The target is a bacterial PilZ domain-containing protein.

Target sequence: MNEALPDLIARFRIRKSLFRKELVEAFLYELDAYGCVIKTDKVFEPGDTIVMDVVMDMPFDQIRAEGVSGLVTERRKHCSNFFYSIDFVEPDTGNRSPLAEKLRRIREVLSKKQSLKSRRSSGPVSGFRQMA

Starting minibinder sequence: SELEIIEALIDYVLANQGSPASIAEELKRRLRRAARQSPSPEYANLMRRIVRLVKVFRSTKSPRTIEITRRVSRANIARVLELL

Computed backbone of the complex, before any changes:
């Protein structure tokens, strides 16, 4: 995991005290049809379930997949933070949902951004380094 | 090996939902064949997710977590079937 995915965050709440919750935002580092990877200093254990909003910002719009349930499957320490591998949990009644459609739209936009960003980042600088 | 771990999860999930053993054996045969070919990035990613799910099963005693993990496992196995 080299860098955060562009314009993409997870929002979730954690219990701060008996009567308070903290709203946390975390960058996504991976996203596919099955789950995601996030980075945060908040502590979860494998087996925990997180309910999060996955939000992609665009210049004139925003795509929000709200109330995405995920199962934490792995925690990896990274400096003062953790990377969490998360598998999406489908509802008991499972169906083609508006939520699944929003996640699919996010993945489509992400795919285009990643293709364009990779080519821009590796163009002139990559050519120079490869000559060395 | 990761393949052996995935096969064990297939047996567990399909037995839990009452599927015939012949379905599990056919799926494992297809999985072994796919592993010998040039696996796609999506296939490799699903295998890693399944290995992590087995680790969750081994580390949890919570009935709620076991049920959630089983549902996620079924979904991932279904996706493997679609790739094969």
């Amino acid at each position: 995991m080299n860098e955060a995915l562009p314009d993409l965050i997870a929002r979730f709440r954690i219990r701060k005290s008996l009567f308070r919750k903290e709203l946390v935002e975390a960058f996504l580092y991976e996203l596919d049809a099955y789950g995601c990877v996030i980075k945060t200093d908040k502590v979860f254990e494998p087996g925990d379930t997180i309910v999060m909003d996955v939000v992609m910002d665009m210049p004139f719009d925003q795509i929000r997949a709200e109330g995405v349930s995920g199962l934490v499957t792995e925690r990896r320490k990274h400096c003062s933070n953790f990377f969490y591998s998360i598998d999406f949990v489908e509802p008991d009644t499972g169906n083609r949902s508006p939520l699944a459609e929003k996640l699919r739209r996010i993945r489509e936009v992400l795919s285009k951004k990643q293709s364009l960003k990779s080519r821009r980042s590796s163009g002139p600088v990559s050519g120079f380094r490869q000559m060395a | 090996s990761e393949l052996e771990i995935i096969e064990a999860l297939i047996d567990y999930v399909l037995a839990n939902q009452g599927s015939p053993a012949s379905i599990a054996e056919e799926l494992k045969r297809r999985l072994r064949r796919a592993a010998r070919q040039s696996p796609s990035p999506e296939y490799a990613n699903l295998m890693r997710r399944i290995v992590r799910l087995v680790k969750v099963f081994r580390s949890t005693k919570s009935p709620r977590t076991i049920e959630i993990t089983r549902r996620v496992s079924r979904a991932n196995i279904a996706r493997v079937l679609e790739l094969l």

None of these binders has been made or assayed; their structures and all effects on binding are predictions.

The first candidate carries L46H, in helix 3 of the binder, and the substitution is predicted to be neutral. Histidine rests against target Y34 as leucine does, which suggests that either side chain can cover the ring. Binder E42 loses its hydrogen bond to that tyrosine, while binder L53 gains contact with target T73. The starting design remains the parent, the sequence on which the next candidate is built.

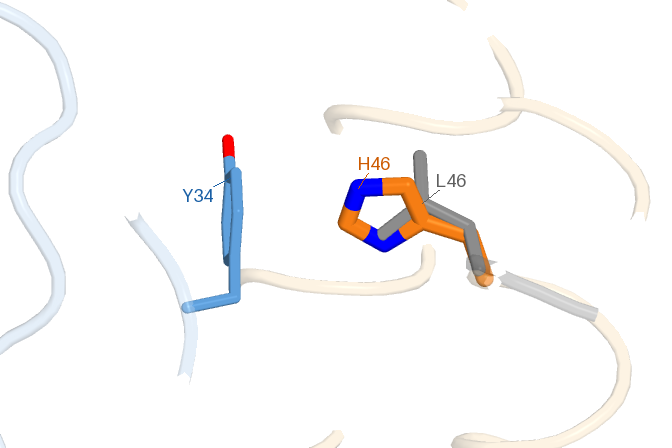
L46H beside target Y34, with the old side chain in gray, the new one in orange and the target in blue. Here and below, any dashes link polar atoms that lie close in one sampled model; the text goes by what most predictions agree on, which may be fewer bonds.

V72R, in helix 4, is expected to enhance affinity. The valine sits against target L71, D87 and V89, whereas the arginine reaches target P91 and donates a hydrogen bond to the backbone of target F88. Its length and polar tip together may outweigh the contacts lost elsewhere, between binder T69 and target L71 and between binder R79 and target Y34. This candidate becomes the parent.

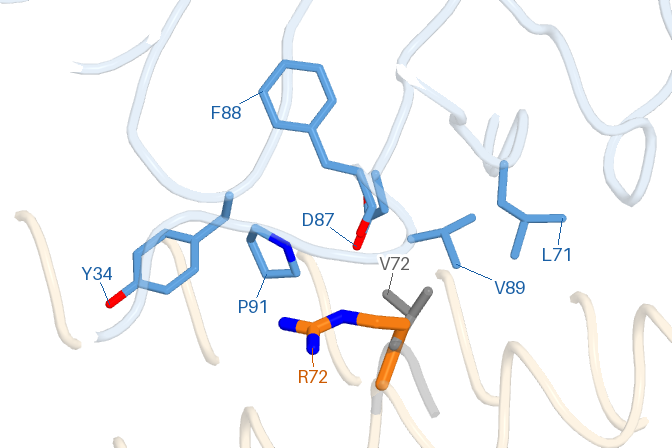
V72R among target Y34, L71, D87, F88, V89 and P91.

At the same position, R72Y is predicted to be strongly deleterious. The parent's arginine engages target F88 and P91, but with tyrosine the binder cannot be placed reliably, so there are no new contacts to compare. A rigid ring may be unable to follow the path of the flexible arginine. R72 stays.

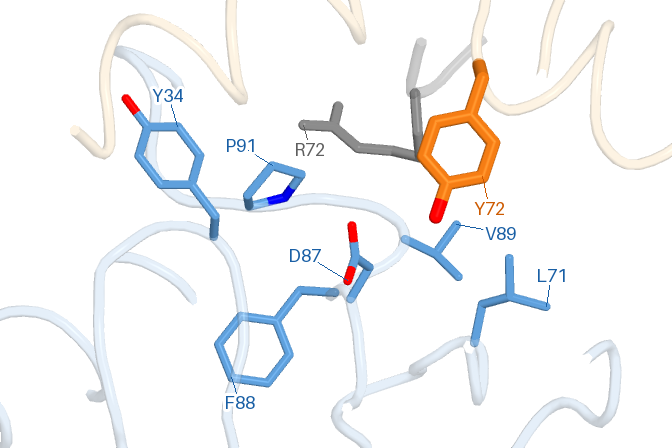
R72Y laid onto the parent's pose, near target residues including F88, V89 and P91.

V56Q, in helix 3, is expected to reduce affinity sharply. Valine lies against target T73; glutamine meets target P46 instead, and binder I68 loses contact with target V89. The likely reading is that a compact nonpolar group fits over the threonine, and that a longer, polar one disturbs the neighbouring packing. The parent keeps V56.

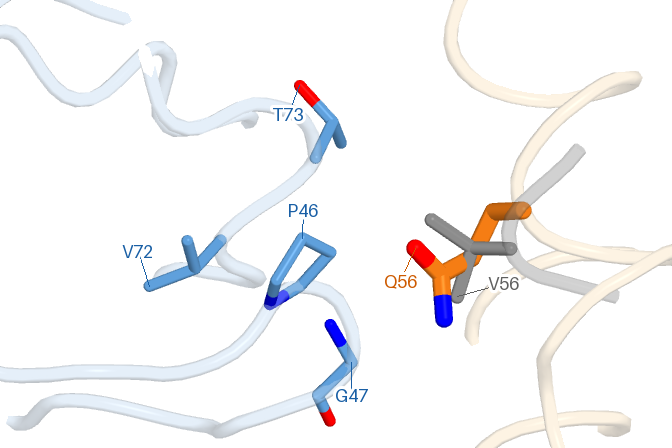
V56Q with target P46, G47, V72 and T73.

The next candidate, R71W in helix 4, is predicted to be very harmful. Binder R71 only grazes target V89 and E90 in the parent, yet the tryptophan variant yields no trustworthy model of the complex. Such light contacts do not explain so large an effect, although the bulky ring may be hard to accommodate beside this target loop. The substitution is dropped.

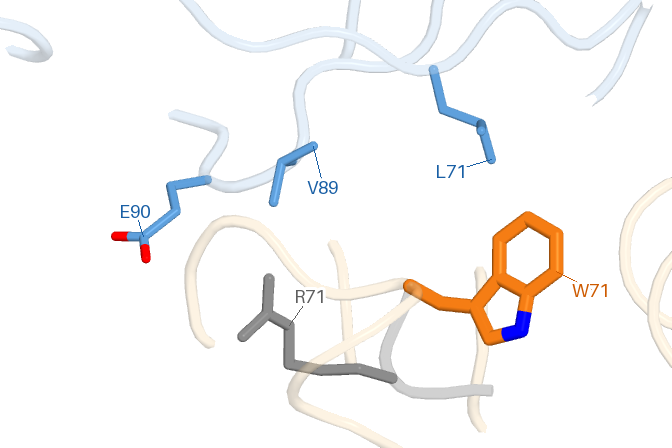
R71W superimposed on the parent's pose, beside target L71, V89 and E90.

A large reduction in affinity is expected from L53D, in helix 3. The leucine lightly brushes target L71, T73 and D87. Aspartate holds no lasting contact, and the binder is modelled in a different pose. A carboxylate near target D87 could be repelled, or the leucine could be supporting the binder's own fold. The parent is unchanged.

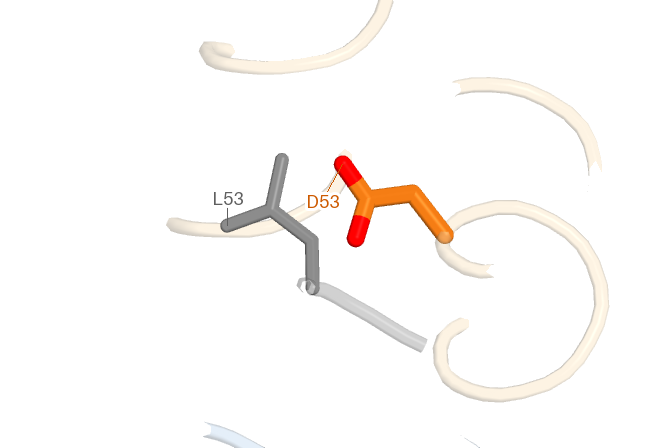
L53D, with the parent laid onto the candidate's pose and no target residue close enough to draw.

R52L, also in helix 3, is predicted to be highly deleterious. Arginine stretches across target T73, E74 and S85, while leucine touches only E74. Binder E42 loses its hydrogen bond to target Y34, and a new salt bridge from binder R72 to target D87 does not compensate. A purely hydrophobic side chain appears poorly matched to this polar, acidic patch, and leucine is not retained.

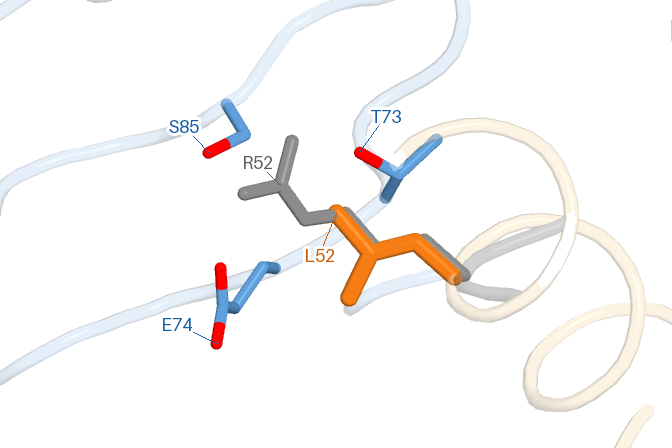
R52L against target T73, E74 and S85.

With P41M, early in helix 3, the prediction is a harmful effect. Neither proline nor methionine makes a persistent contact with the target, so the interface offers no explanation. Proline often suits the first turn of a helix and may help to shape the binder here. P41 is kept.

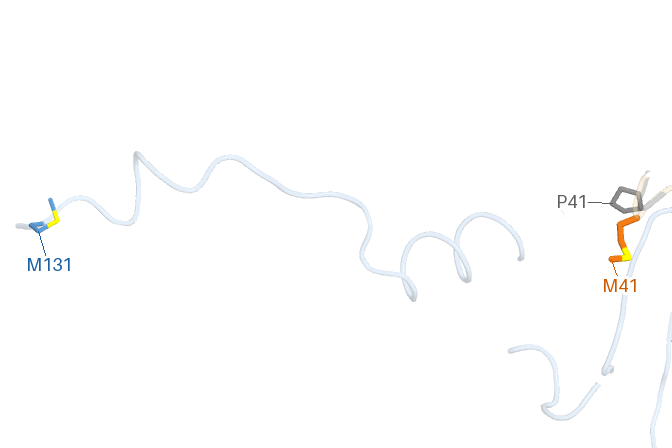
P41M with target M131.

V56Y is expected to reduce affinity greatly. In place of the parent's fit between valine and target T73, there is no dependable bound arrangement. Taken with the glutamine result, this suggests that binder position 56 has little room for a larger side chain, whether flexible or aromatic. Valine remains in the parent.

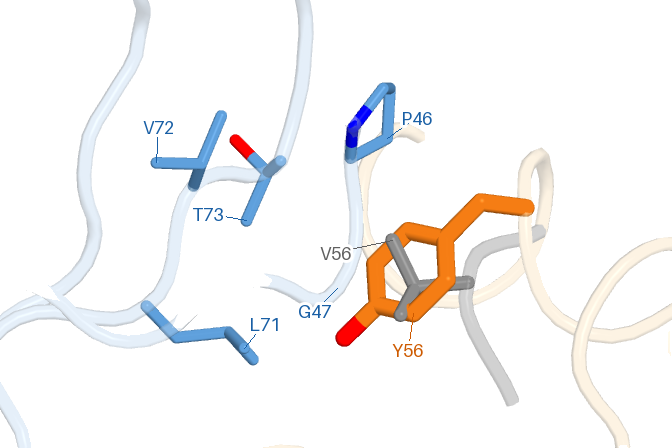
V56Y amid target P46, G47, L71, V72 and T73.

In helix 3, R49Q is predicted to be severely deleterious. The arginine forms salt bridges with target D32 and D87 and leans on target Y34 and G35. Glutamine maintains none of these contacts, and the binder shifts to another pose. A shorter, uncharged side chain presumably cannot tie the acidic residues together, a link that seems to fix the binder's orientation. The parent retains R49.

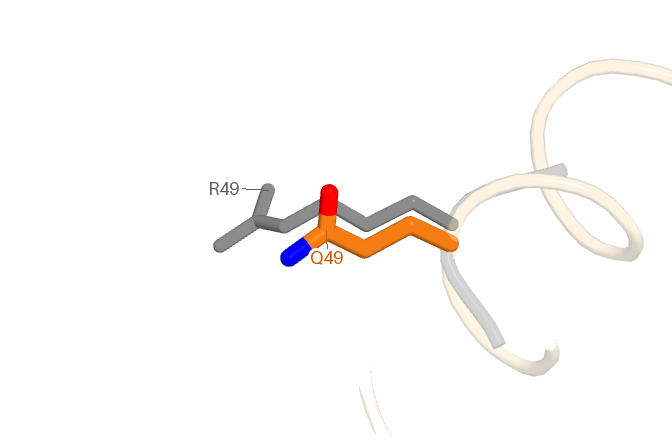
R49Q, with the parent superimposed on the candidate's pose and no target residue within drawing range.

R52K is predicted to be beneficial. Lysine gives up the arginine's contacts with target T73 and S85, but stays against target E74 and now forms a salt bridge with it. Since leucine also touches E74 and fares badly, the gain probably comes from a well-placed positive charge. K52 joins R72 in the new parent.

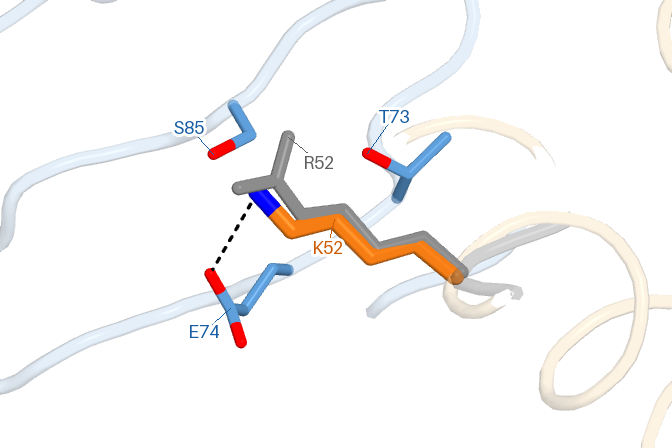
R52K alongside target T73, E74 and S85.

Y43A, in helix 3, is expected to enhance affinity. Neither side chain has a stable contact with the target. Elsewhere, binder R72 gains contact with target V89, and binder R49 loses contact with target G35. These shifts do not clearly account for the result; removing the ring may let the helices settle a little differently. A43 is carried forward with K52 and R72.

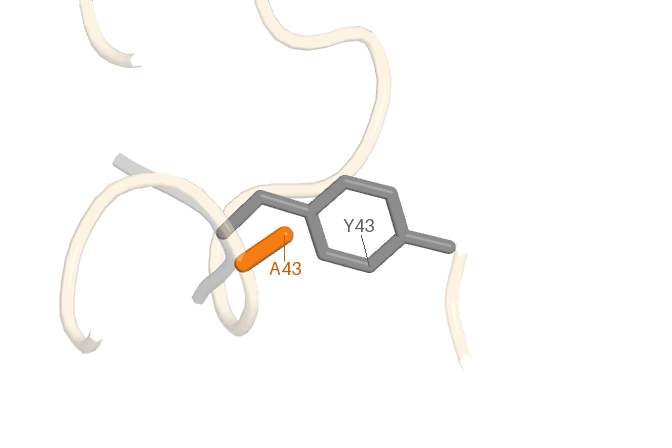
Y43A, with no target residue near enough to be shown.

Affinity is expected to fall with R72Q. In the current parent, the arginine lies along target V89 and P91. Glutamine instead hydrogen bonds to the backbone of target F88, while binder R71 gains a salt bridge with target D92 and binder I68 comes off target L71. The backbone bond alone therefore seems insufficient to explain the advantage of arginine, whose reach or charge probably matters too. The parent stands.

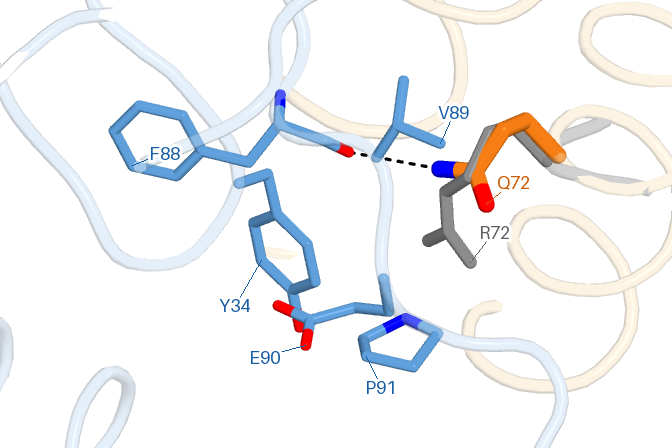
R72Q with target Y34, F88, V89, E90 and P91.

R49N is predicted to be very harmful. The parent's arginine bridges target D32 and D87 and rests on target Y34, whereas the asparagine variant has no reliably modelled position on the target. As with glutamine, a neutral amide appears to be no replacement for a long cation between these carboxylates. R49 stays.

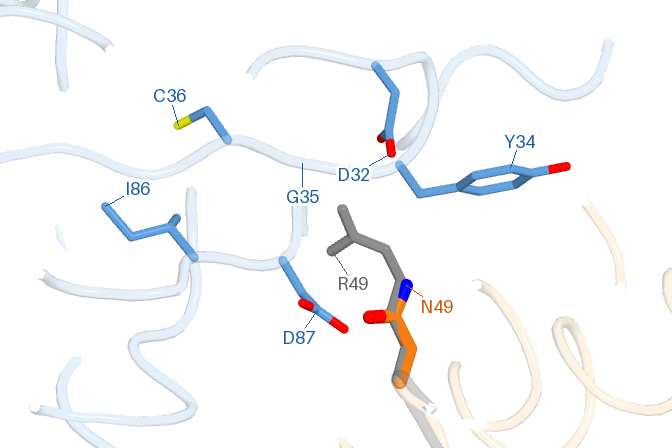
R49N laid onto the parent's pose, near target residues including D32, Y34 and D87.

T69S, in helix 4, is predicted to be harmless but to bring no gain. Threonine and serine both make only glancing contact with target L71, so the threonine's extra methyl group seems to contribute little to the interface. The parent keeps T69.

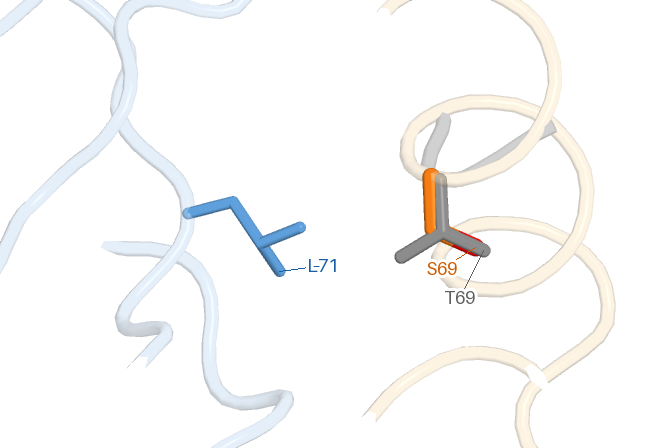
T69S next to target L71.

For L46A, the expectation is a steep reduction in affinity. Alanine no longer reaches target Y34. Binder E42 also loses both its hydrogen bond and its packing with that ring, and binder N45 loses its hydrogen bond to target D32, although binder R72 gains a salt bridge with target D87. Because histidine is tolerated here, the requirement is probably enough bulk to cover the tyrosine and steady the surrounding contacts. L46 is retained.

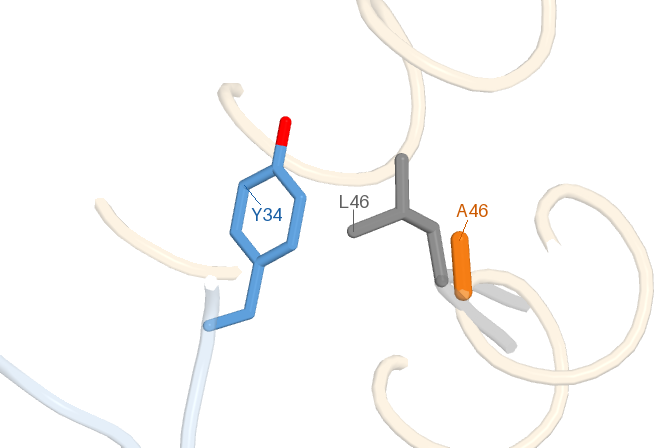
L46A facing target Y34.

R72W is predicted to be strongly deleterious. Tryptophan spreads over target L71, D87, F88 and V89, but lacks the arginine's contact with target P91. Meanwhile binder T65 leaves target G47, and binder I68 leaves target L71 and V89. The ring seems to win its own contacts at the expense of the rest of helix 4, which would also fit the tyrosine result. Arginine remains.

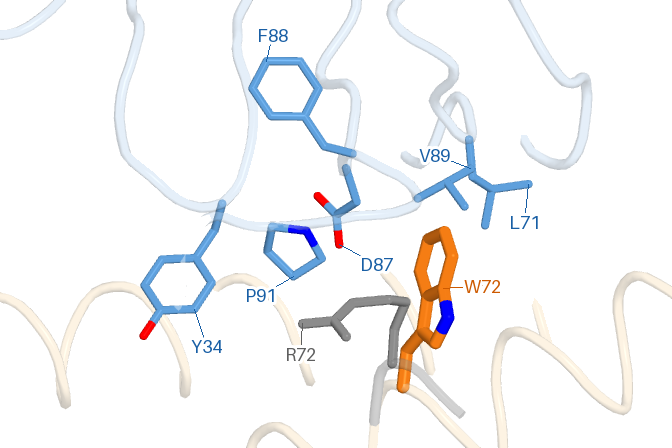
R72W among target Y34, L71, D87, F88, V89 and P91.

R71K is expected to leave affinity about the same. In this parent, binder R71 forms a salt bridge with target E90, while lysine has no consistent partner on the target. That bridge thus looks dispensable, and the damage predicted for tryptophan more likely reflects its bulk or the loss of a flexible, charged side chain. The substitution is not adopted.

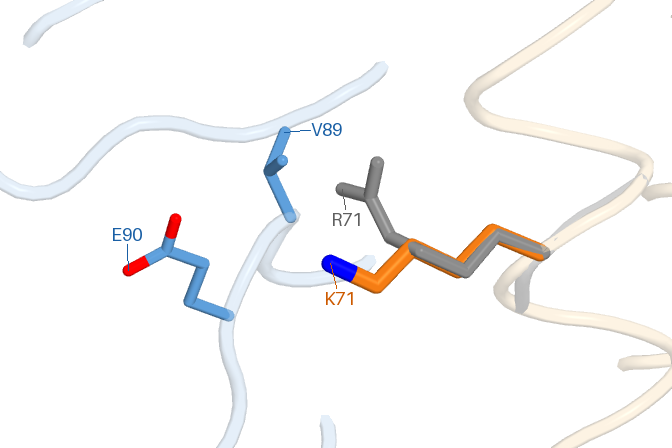
R71K near target V89 and E90.

R49I is predicted to be highly deleterious. With isoleucine in place of the arginine that engages target D32, Y34 and D87, no credible complex emerges. A branched hydrocarbon cannot pair with either carboxylate, and like the amides it lacks the charge and reach this site appears to need. The parent is kept.

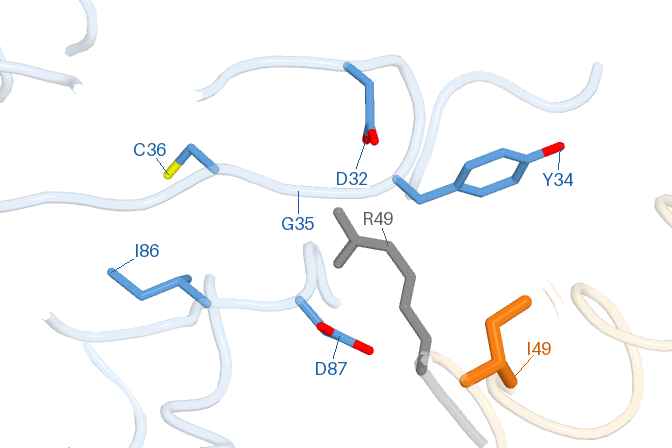
R49I superimposed on the parent's pose, with target residues including D32, Y34 and D87.

The best design overall is Y43A/R52K/V72R. It is predicted to be a large improvement on the starting binder, and its interface is modelled with confidence.

Final sequence: SELEIIEALIDYVLANQGSPASIAEELKRRLRRAARQSPSPEAANLMRRIVKLVKVFRSTKSPRTIEITRRRSRANIARVLELL

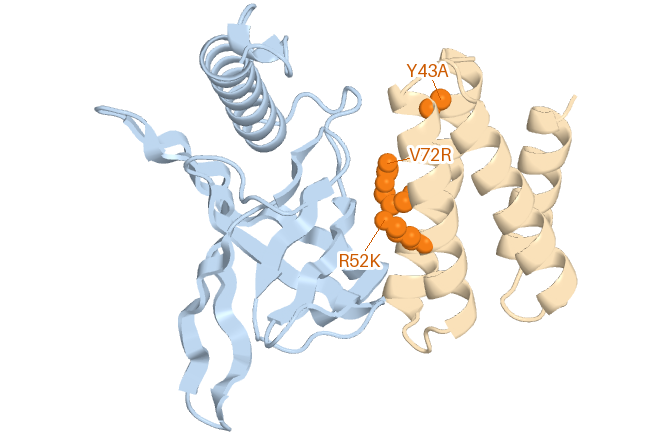
The whole final complex, with the target in pale blue, the binder in pale orange and the Y43A/R52K/V72R side chains as orange spheres.

Against this target, the predictions favor a binder whose helix 3 brings positive charge to the acidic residues of the target's strands. Binder position 49 calls for arginine, spanning target D32 and D87. Position 52 does best with lysine, which pairs with target E74 despite the nearby like charge of target R76. Around these charges, binder position 46 needs the bulk of leucine or histidine against target Y34, and position 56 suits a compact valine against target P46 and T73. Binder E42 and N45 add hydrogen bonds to target Y34 and D32, respectively, but neither is varied on its own.

On helix 4, the predictions favor arginine at binder position 72, lying along the target loop at V89 and P91. In the final model, binder I68 covers target L71 and V89, binder T65 hydrogen bonds to the backbone of target G47, and binder R64 hydrogen bonds to target T49, though no candidate isolates their contributions. There is room for serine at binder position 69 and lysine at 71. Among binder positions with little or no target contact, proline is preferred at 41, alanine at 43 and leucine at 53.

The binder changes to avoid, on these predictions, are uncharged residues at 49, leucine at 52, an acid at 53, truncation at 46, enlargement at 56, methionine at 41, glutamine at 72, and large aromatic rings at 71 or 72.